Mutating a minibinder against RaiA

A histidine sits partway along a β-strand of RaiA, a bacterial ribosome-associated translation inhibitor, offering a ring that can both pack and hydrogen-bond. Around it lie polar strand residues and, farther off, an aspartate beside a leucine. All structures and binding effects here are computed, so however plausible, they remain predictions.

Target sequence: MNITLSYKDVEHREPVEREIARHKTKLSRLLKRYAPDLVQVHGAFEKHPRRAQYEFSLNLSLPTGTLHANAQGPDLRTSVKEAFAELVRQLHKHQGKLRREHEWKRKRSRRAAGD

Starting binder sequence: MTILEIFEERRKKHPDYPGDMNLAGMFPSIRVKGKEIENAFVVYNFKTRIAQVFNSMKKYVGDFKPSEIELLQ

Structure prediction before any mutation:
């Protein structure tokens, strides 16, 4: 799974990419059910020099919807870790919602046919 | 090639998915309502036929018809 990255006010990209790699494997496992070209992940990393803050944002596009996570922190590791944690939480919620909608449609269809 | 044509060609590769699926792409340069956006992230929904546009820093720009989005490269 490839994550497309955009940067603002970041001189050295390698530390950001290295930190992102720590979280990529888990996200890839959660997304392996989808065809690769149906999943798009776009990340944006910004350093806010006046506020001494780092901001990381993620958009995840799936055939069934789009998820967005954002985090700010005092360092690179915190901002990236928290954004991925939020994205994973949203993904689990999204998949649970889809499962409930599938079960509801099946129960309604079965009742209509079986009655 | 228009942005709609790009998404429609990609859609044809997945005929088994629902007609209301989303597809997304990153485009190096687009123009929307007279504003140029570099590295734009665009999410198109085949049911609503509306494209959601995000700028390079993941800020939501708006919803647009594909005809309102011009590919610059």
């Amino acid at each position: 799974m490839n994550i497309t990255l955009s940067y603002k006010d970041v001189e050295h990209r390698e530390p950001v990419e290295r930190e992102i790699a720590r979280h990529k494997t888990k996200l890839s496992r959660l997304l392996k059910r989808y065809a690769p070209d149906l999943v798009q992940v776009h990340g944006a990393f910004e350093k806010h020099p006046r506020r001494a803050q780092y901001e990381f944002s993620l958009n995840l596009s799936l055939p069934t919807g789009t998820l967005h996570a954002n985090a700010q922190g005092p360092d690179l590791r915190t901002s990236v870790k928290e954004a991925f944690a939020e994205l994973v939480r949203q993904l689990h919620k999204h998949q649970g919602k889809l499962r409930r909608e599938h079960e509801w449609k099946r129960k309604r269809s079965r009742r209509a046919a079986g009655d | 090639m228009t942005i709609l044509e790009i998404f429609e060609e990609r859609r044809k590769k997945h005929p088994d998915y629902p007609g209301d699926m989303n597809l997304a792409g990153m485009f190096p340069s687009i123009r929307v309502k007279g504003k140029e956006i570099e590295n734009a992230f665009v999410v198109y929904n085949f049911k609503t036929r509306i494209a959601q546009v995000f700028n390079s820093m993941k800020k939501y720009v708006g919803d647009f018809k594909p005809s309102e989005i011009e590919l610059l490269q």

This 73-residue binder, which has no reliable docked position, is the first reference. Each variant is built on the reference and compared with it, replacing it only by doing better. Mutated residues are always the binder's, and the residues they touch are the target's.

1. Asn22→Tyr and Ala24→Leu enlarge side chains on the binder's first strand, and Gln52→Ser shortens one on its fifth. None of the original residues has a dependable contact. The predicted effect on binding is a reduction. The model still cannot place the binder, so there are no contacts to explain the loss.

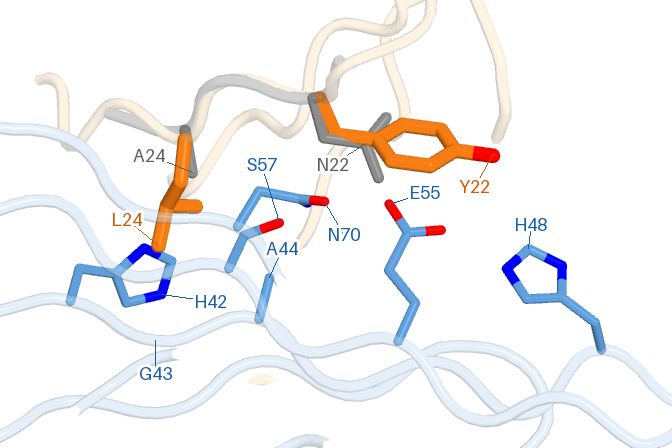
Asn22→Tyr and Ala24→Leu near target His42, Ala44 and Ser57, with the old binder laid onto the new pose (old side chains gray, new ones orange, target residues blue). The close-ups each come from a single predicted structure, whose polar contacts are dashed; the text follows the consensus of the predictions, so the two can differ.

2. Met21→His, in a loop, and Ala24→Glu make two nonpolar positions polar, neither with a known partner. In this variant, the modelled interaction with the target is weakened. Docking remains uncertain and offers no structural reason.

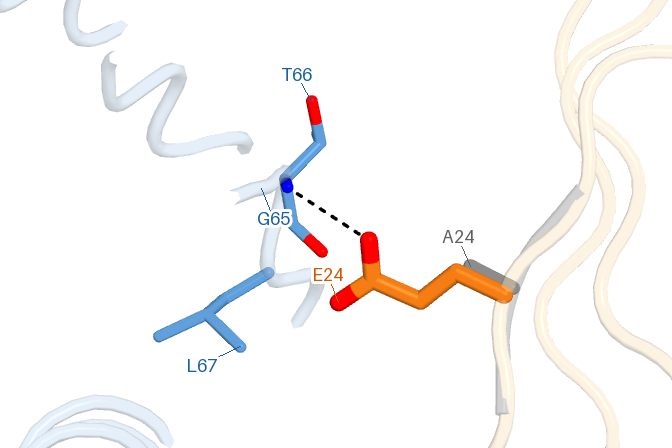
Ala24→Glu near target Gly65, Thr66 and Leu67, with the old binder laid onto the new pose.

3. His14→Tyr and Lys58→Leu alter two loop residues that so far have no defined contacts. Together they are predicted to leave the binder holding the target more tightly, and this becomes the reference. A credible interface appears: binder Tyr14 hydrogen-bonds to Asp37 and rests on Leu38, while binder Leu58 lies across the target's His42, Gly43, Ala44, Ser57, Leu58 and Asn59. Leucine plausibly suits this uncharged patch better than lysine, though the credit cannot be divided between the mutations.

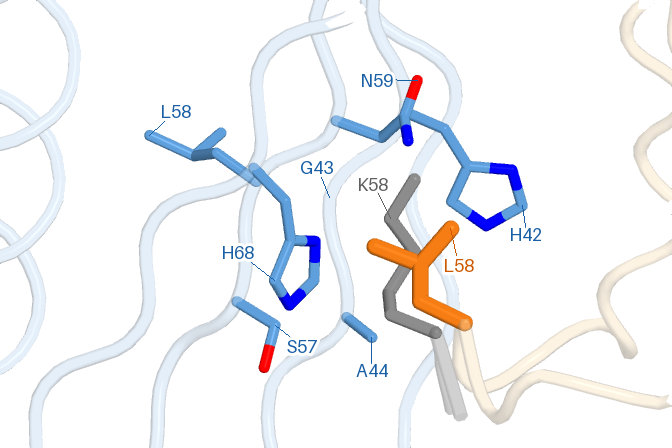
Lys58→Leu with target His42, Gly43, Ala44, Ser57, Leu58 and Asn59.

4. Tyr14→Glu replaces the ring that bonds to Asp37 and leans on Leu38. As far as predicted binding goes, it is detrimental. The binder can no longer be placed with confidence. A carboxylate would likely repel Asp37 and cover the leucine poorly.

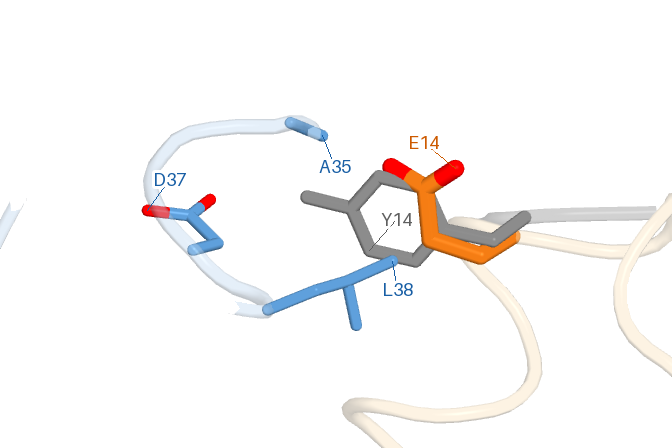
Tyr14→Glu with target Ala35, Asp37 and Leu38.

5. Met21→Ser shortens a side chain lying against Leu38 and Pro63, and Ser56→Asp changes a residue that makes a backbone hydrogen bond with Ser6. The computed effect, judged against the reference, is a reduction in binding. Docking becomes unreliable. Lost nonpolar cover, a new charge beside the target's strand, or both could be responsible.

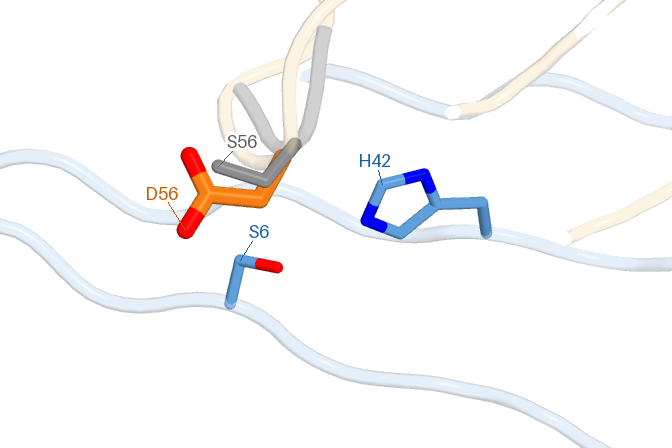
Ser56→Asp with target Ser6 and His42.

6. Met26→Asn puts a short amide on the binder's first strand, where methionine rests against His42. The predicted interaction is greatly strengthened, and this variant is the new reference. Binder Asn26 hydrogen-bonds to His42 and Thr4 and also packs against the threonine. The amide probably satisfies polar groups that methionine could only cover. Elsewhere, binder Arg10 and Lys13 reach Asp37, the lysine through a salt bridge, while binder Met57 leaves Ser6 and Tyr7.

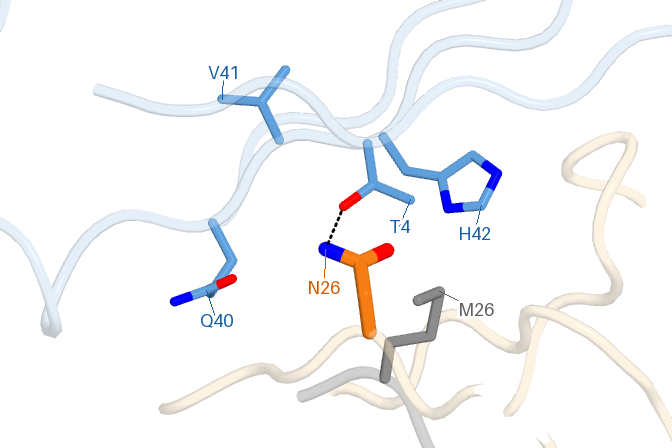
Met26→Asn with target Thr4, Gln40, Val41 and His42.

7. Gly25→Ala adds a methyl where glycine grazes Gln40, and Leu58→Phe enlarges the residue spread over the patch around His42, Ala44 and Asn59. The pair is expected to leave the binder holding on far less tightly. Binder Ala25 finds no steady partner, Phe58 keeps only His42 and Asn59, and the hydrogen bonds from binder Asn26 and Ser56 to His42 disappear. Either added bulk might disturb the fit.

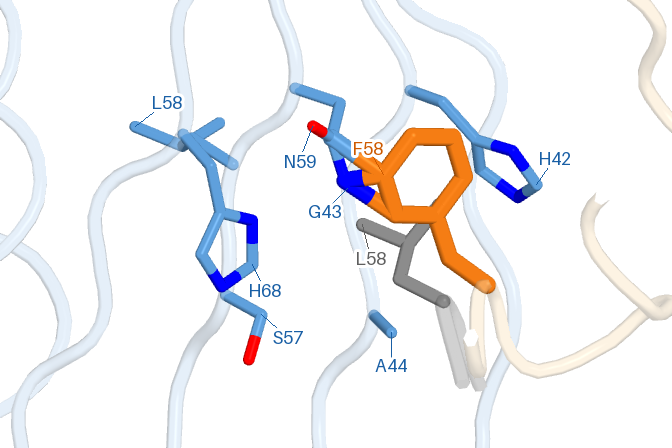
Leu58→Phe with target His42, Ala44, Ser57, Leu58 and Asn59.

8. Tyr14→His restores the original ring beside Ala35, Asp37 and Leu38. It comes with Leu23→Val, at a position just brushing Leu38 and Ser61, and Gln52→Lys, at one with no steady contact. For predicted binding the combination is beneficial, and all three are carried forward. Binder His14 keeps the tyrosine's packing and its bond to Asp37, while Val23 and Lys52 add no contacts. Binder Tyr17 now engages Ala35 and Arg10 reaches Leu38, although the Lys13 salt bridge goes. The smaller ring may let its neighbors settle closer, but its contribution is not isolated.

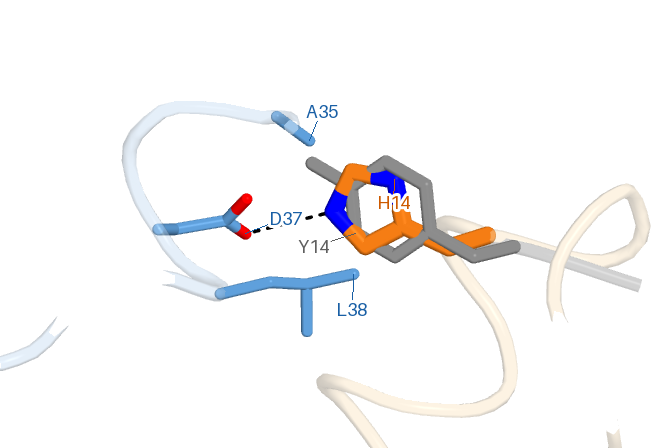
Tyr14→His with target Ala35, Asp37 and Leu38.

9. Ala24→Asn enlarges a residue tucked against Gln40, and Met57→Ala trims one spanning Lys8, Ala44 and Glu46. The predicted effect is a large reduction in binding. Binder Asn24 adds a contact with Ser61, but Ala57 hardly reaches Ala44, and binder Asn26 loses Thr4 and its bond to the Val41 backbone. Crowding at 24 and a gap at 57 are both plausible causes.

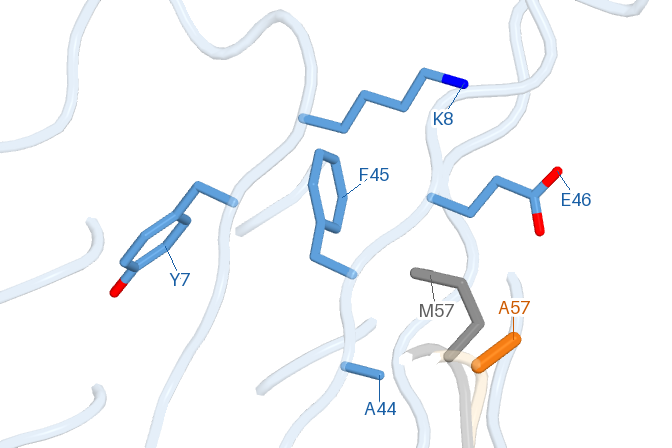
Met57→Ala with target Lys8, Ala44 and Glu46.

10. Arg10→Tyr changes a helix residue lying on Asp37 and Leu38, and Phe41→Leu changes a strand residue covering Gln40, His42 and Asn59. In this variant, the modelled interaction is severely weakened. Binder Tyr10 has no lasting contact, Leu41 gives up Gln40, and binder Asn26 lets go of Thr4 and Val41. A new salt bridge from binder Lys59 to Glu55 does not make up for it. Losing a flexible, positive side chain beside Asp37 may matter, though this pair alone cannot show that.

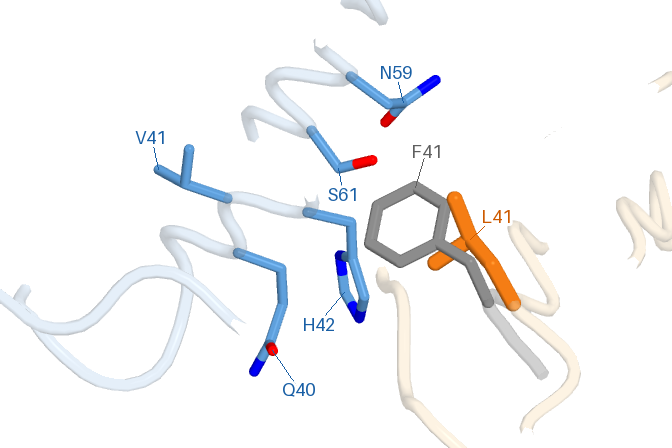
Phe41→Leu with target Gln40, His42 and Asn59.

11. Lys13→Pro alters a helix residue only skimming Asp37, Asn22→Trp one that packs against Pro63 and bonds to it backbone to backbone, and Phe41→Tyr the ring over His42. The three are predicted to leave the binder attached far less tightly. No trustworthy complex emerges. Proline could distort the helix and tryptophan could obstruct the backbone pairing, but the causes cannot be separated.

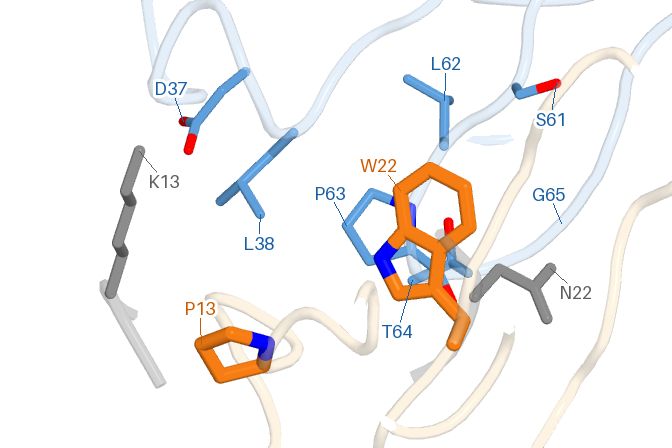
Asn22→Trp and Lys13→Pro with target Asp37, Leu38 and Pro63.

12. His14→Phe removes the polar atoms from the ring bonded to Asp37, Phe41→Tyr adds a hydroxyl near Gln40 and Asn59, and Phe54→Met changes a residue at the fringe of Asn59. As far as computed binding goes, the set is strongly detrimental. Binder Tyr41 hydrogen-bonds to Asn59 and the Gln40 backbone, and Met54 stays marginal. Binder Phe14 still packs but cannot bond to Asp37, while Arg10 loses Asp37 and Leu38 and Tyr17 stops packing on Ala35. Loosening at this end may outweigh the new bonds.

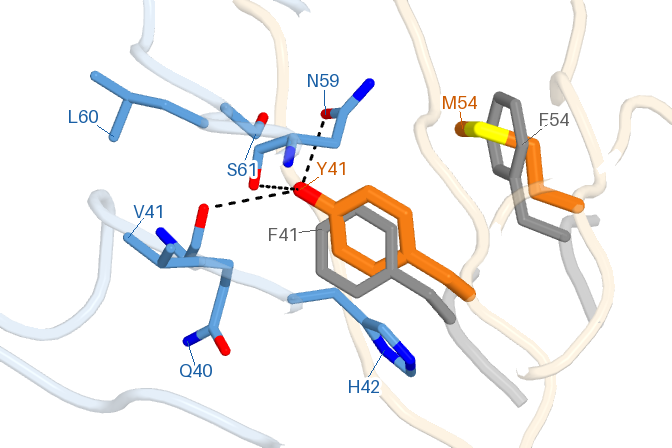
Phe41→Tyr and Phe54→Met with target Gln40, His42 and Asn59.

13. Phe41→Asn, alone, swaps the ring over Gln40, His42 and Asn59 for a small amide. The predicted effect on binding is a reduction. Binder Asn41 still touches His42 and now hydrogen-bonds to Asn59, but it no longer packs on Gln40 or Asn59. Nonpolar cover seems worth more here than an extra hydrogen bond.

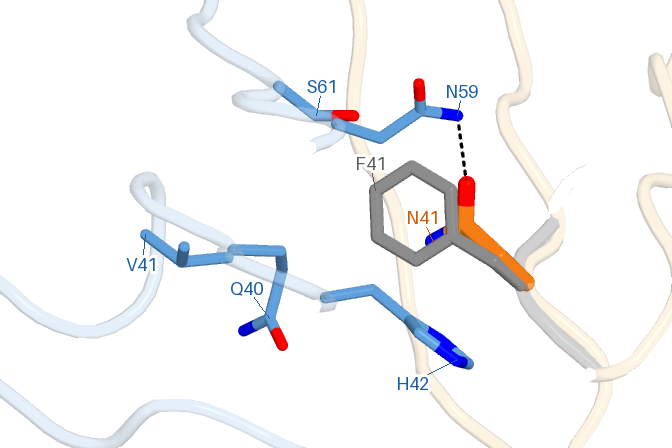
Phe41→Asn with target Gln40, His42 and Asn59.

14. Ala24→Arg places a long, charged chain at the Gln40 contact. Asn26→Thr removes the amide bonded to Thr4, Val41 and His42, and Met57→Leu branches the chain lying along Lys8, Ala44 and Glu46. The computed interaction is greatly weakened. The binder has no convincing placement, so blame cannot be assigned, though threonine is probably too short to reproduce the amide's bonds.

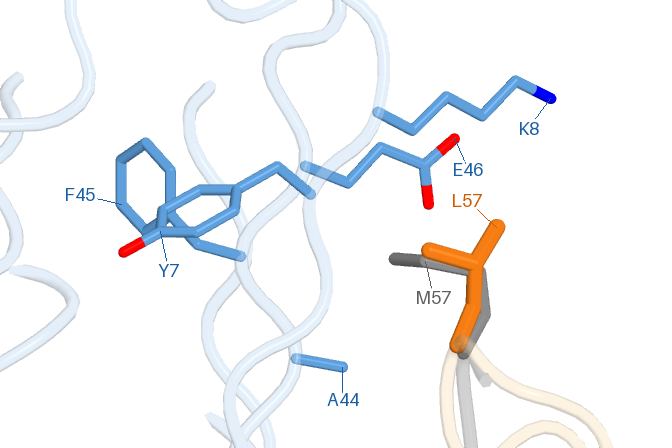
Met57→Leu with target Lys8, Ala44 and Glu46.

15. Ala24→Leu, now on its own, enlarges the methyl that meets Gln40. It is expected to leave the binder gripping the target far less tightly. Binder Leu24 touches more, adding His42 and Ser61, yet binder Arg10 and His14 stop packing against Asp37, and Tyr17 loses its bond to Ala35. The bulk probably wedges the binder out of position, consistent with the poor showing of every variant that enlarges this residue.

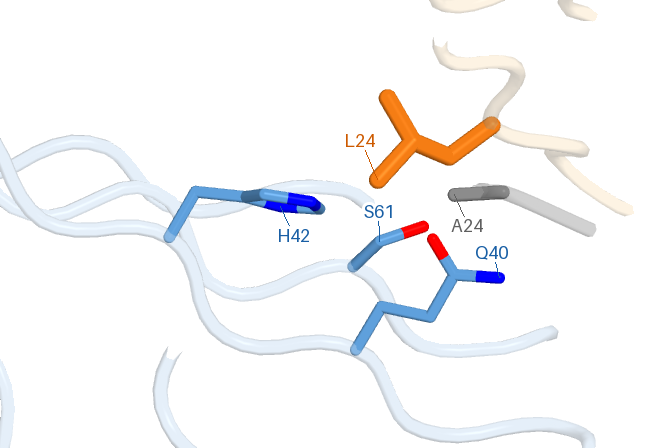
Ala24→Leu with target Gln40, His42 and Ser61.

16. Met21→Glu charges the residue on Leu38 and Pro63, Phe41→His makes the ring over His42 polar, and Leu58→Ile reshapes the side chain on the Ala44 patch. For modelled binding, the trio is highly detrimental. Binder Ile58 retains the leucine's contacts, and His41 keeps its packing and bonds to Ser61, but Glu21 leaves Leu38 and scarcely meets Pro63. Binder Tyr17 also loses Ala35, and Asn26 its bond to His42. A charge on the nonpolar Leu38–Pro63 surface is a likely, though unisolated, cause.

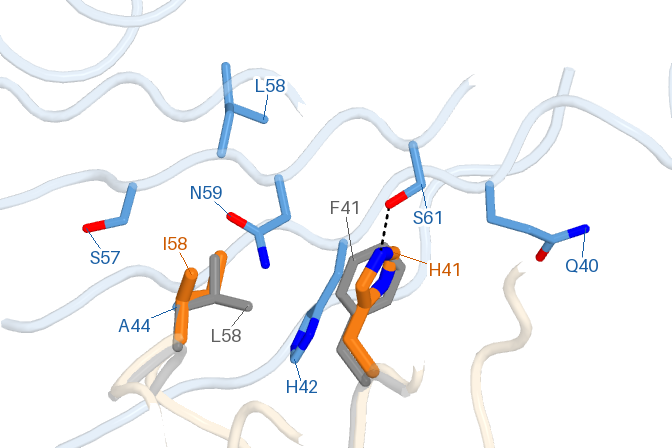
Leu58→Ile and Phe41→His with target Gln40, His42, Ala44, Asn59 and Ser61.

17. Phe41→Leu, by itself this time, puts an aliphatic chain in place of the ring on Gln40, His42 and Asn59. The predicted effect is about neutral, and the reference stays. Binder Leu41 packs only against Asn59, while binder Asn26 trades its Val41 bond for one to Gln40. A sizable hydrophobic residue apparently suffices, which points to Arg10→Tyr, alone or in combination, as the trouble in variant 10.

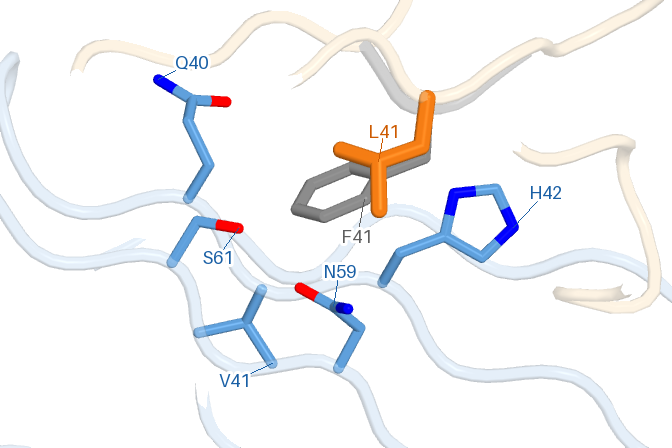
Phe41→Leu with target Gln40, His42 and Asn59.

18. Arg10→Leu removes the charge beside Asp37 and Leu38, Asn26→Ile removes the amide bonded to Thr4, Val41 and His42, and Phe41→Glu brings an acid to the His42 surface. In this variant, the predicted interaction is weakened. Binder Leu10 preserves the packing, and Glu41 hydrogen-bonds to His42, Asn59 and Ser61. However, Ile26 can only pack, and binder Asn39 loses its bonds to Leu5 and Ser6. The new bonds seemingly fail to repay those lost and the cost of burying a charge.

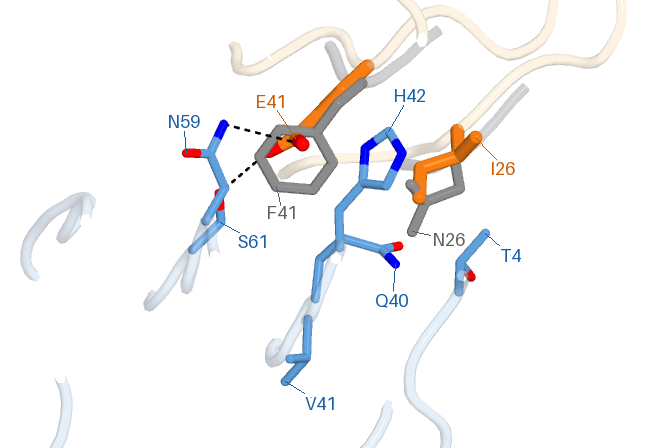
Phe41→Glu and Asn26→Ile with target Thr4, His42, Asn59 and Ser61.

19. Tyr17→Thr shortens a loop residue that bonds to the Ala35 backbone and lies against Ala35, Leu38 and Pro63. The model expects this to leave the binder holding the target less tightly. Binder Thr17 only grazes Leu38, and binder Asn39 loses Leu5, Ser6 and His42. Threonine keeps a hydroxyl but evidently lacks the reach to deliver it or to cover the nonpolar surface.

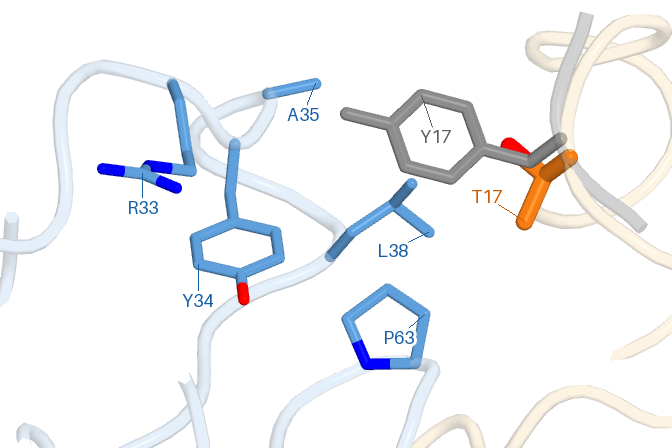
Tyr17→Thr with target Ala35, Leu38 and Pro63.

The best design overall is variant 8, which carries Leu23→Val, Met26→Asn, Gln52→Lys and Lys58→Leu. It has a confidently modelled interface and is predicted to bind far better than the start.

Final binder sequence: MTILEIFEERRKKHPDYPGDMNVAGNFPSIRVKGKEIENAFVVYNFKTRIAKVFNSMLKYVGDFKPSEIELLQ

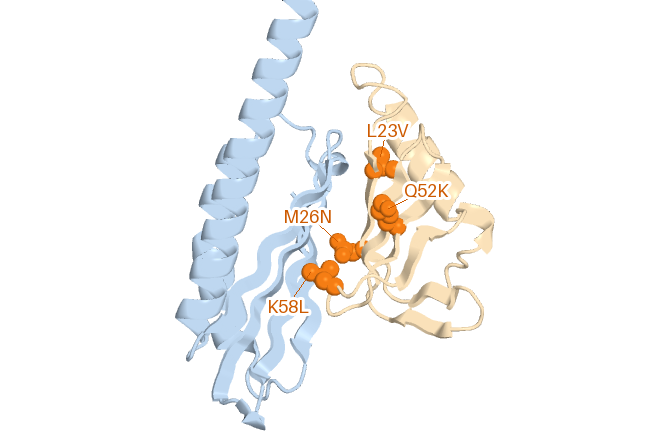
The whole final complex, with the target pale blue, the binder pale orange and the side chains that differ from the start as orange spheres.

Around target His42, the predictions favor a compact amide at binder position 26, bonding to Thr4, His42 and the Val41 backbone, with a small alanine at 24 and phenylalanine or leucine at 41. Binder Leu58 and Met57 cover the adjoining surface around Ala44, while Asn39 and Ser56 hydrogen-bond at target Ser6, though none of these is tested alone. Around target Asp37, Leu38 and Pro63, the predictions favor a hydrogen-bonding ring at binder 14, histidine or tyrosine, and a long-reaching tyrosine at 17. Less directly, they support binder Arg10, nonpolar Met21 and the backbone pairing of Asn22. They disfavor an acid facing Asp37, bulk at binder 24, and polar replacements for the hydrophobic cover at 21 and 41. Extra contacts at one position bring no predicted gain when they cost the binder its hold elsewhere.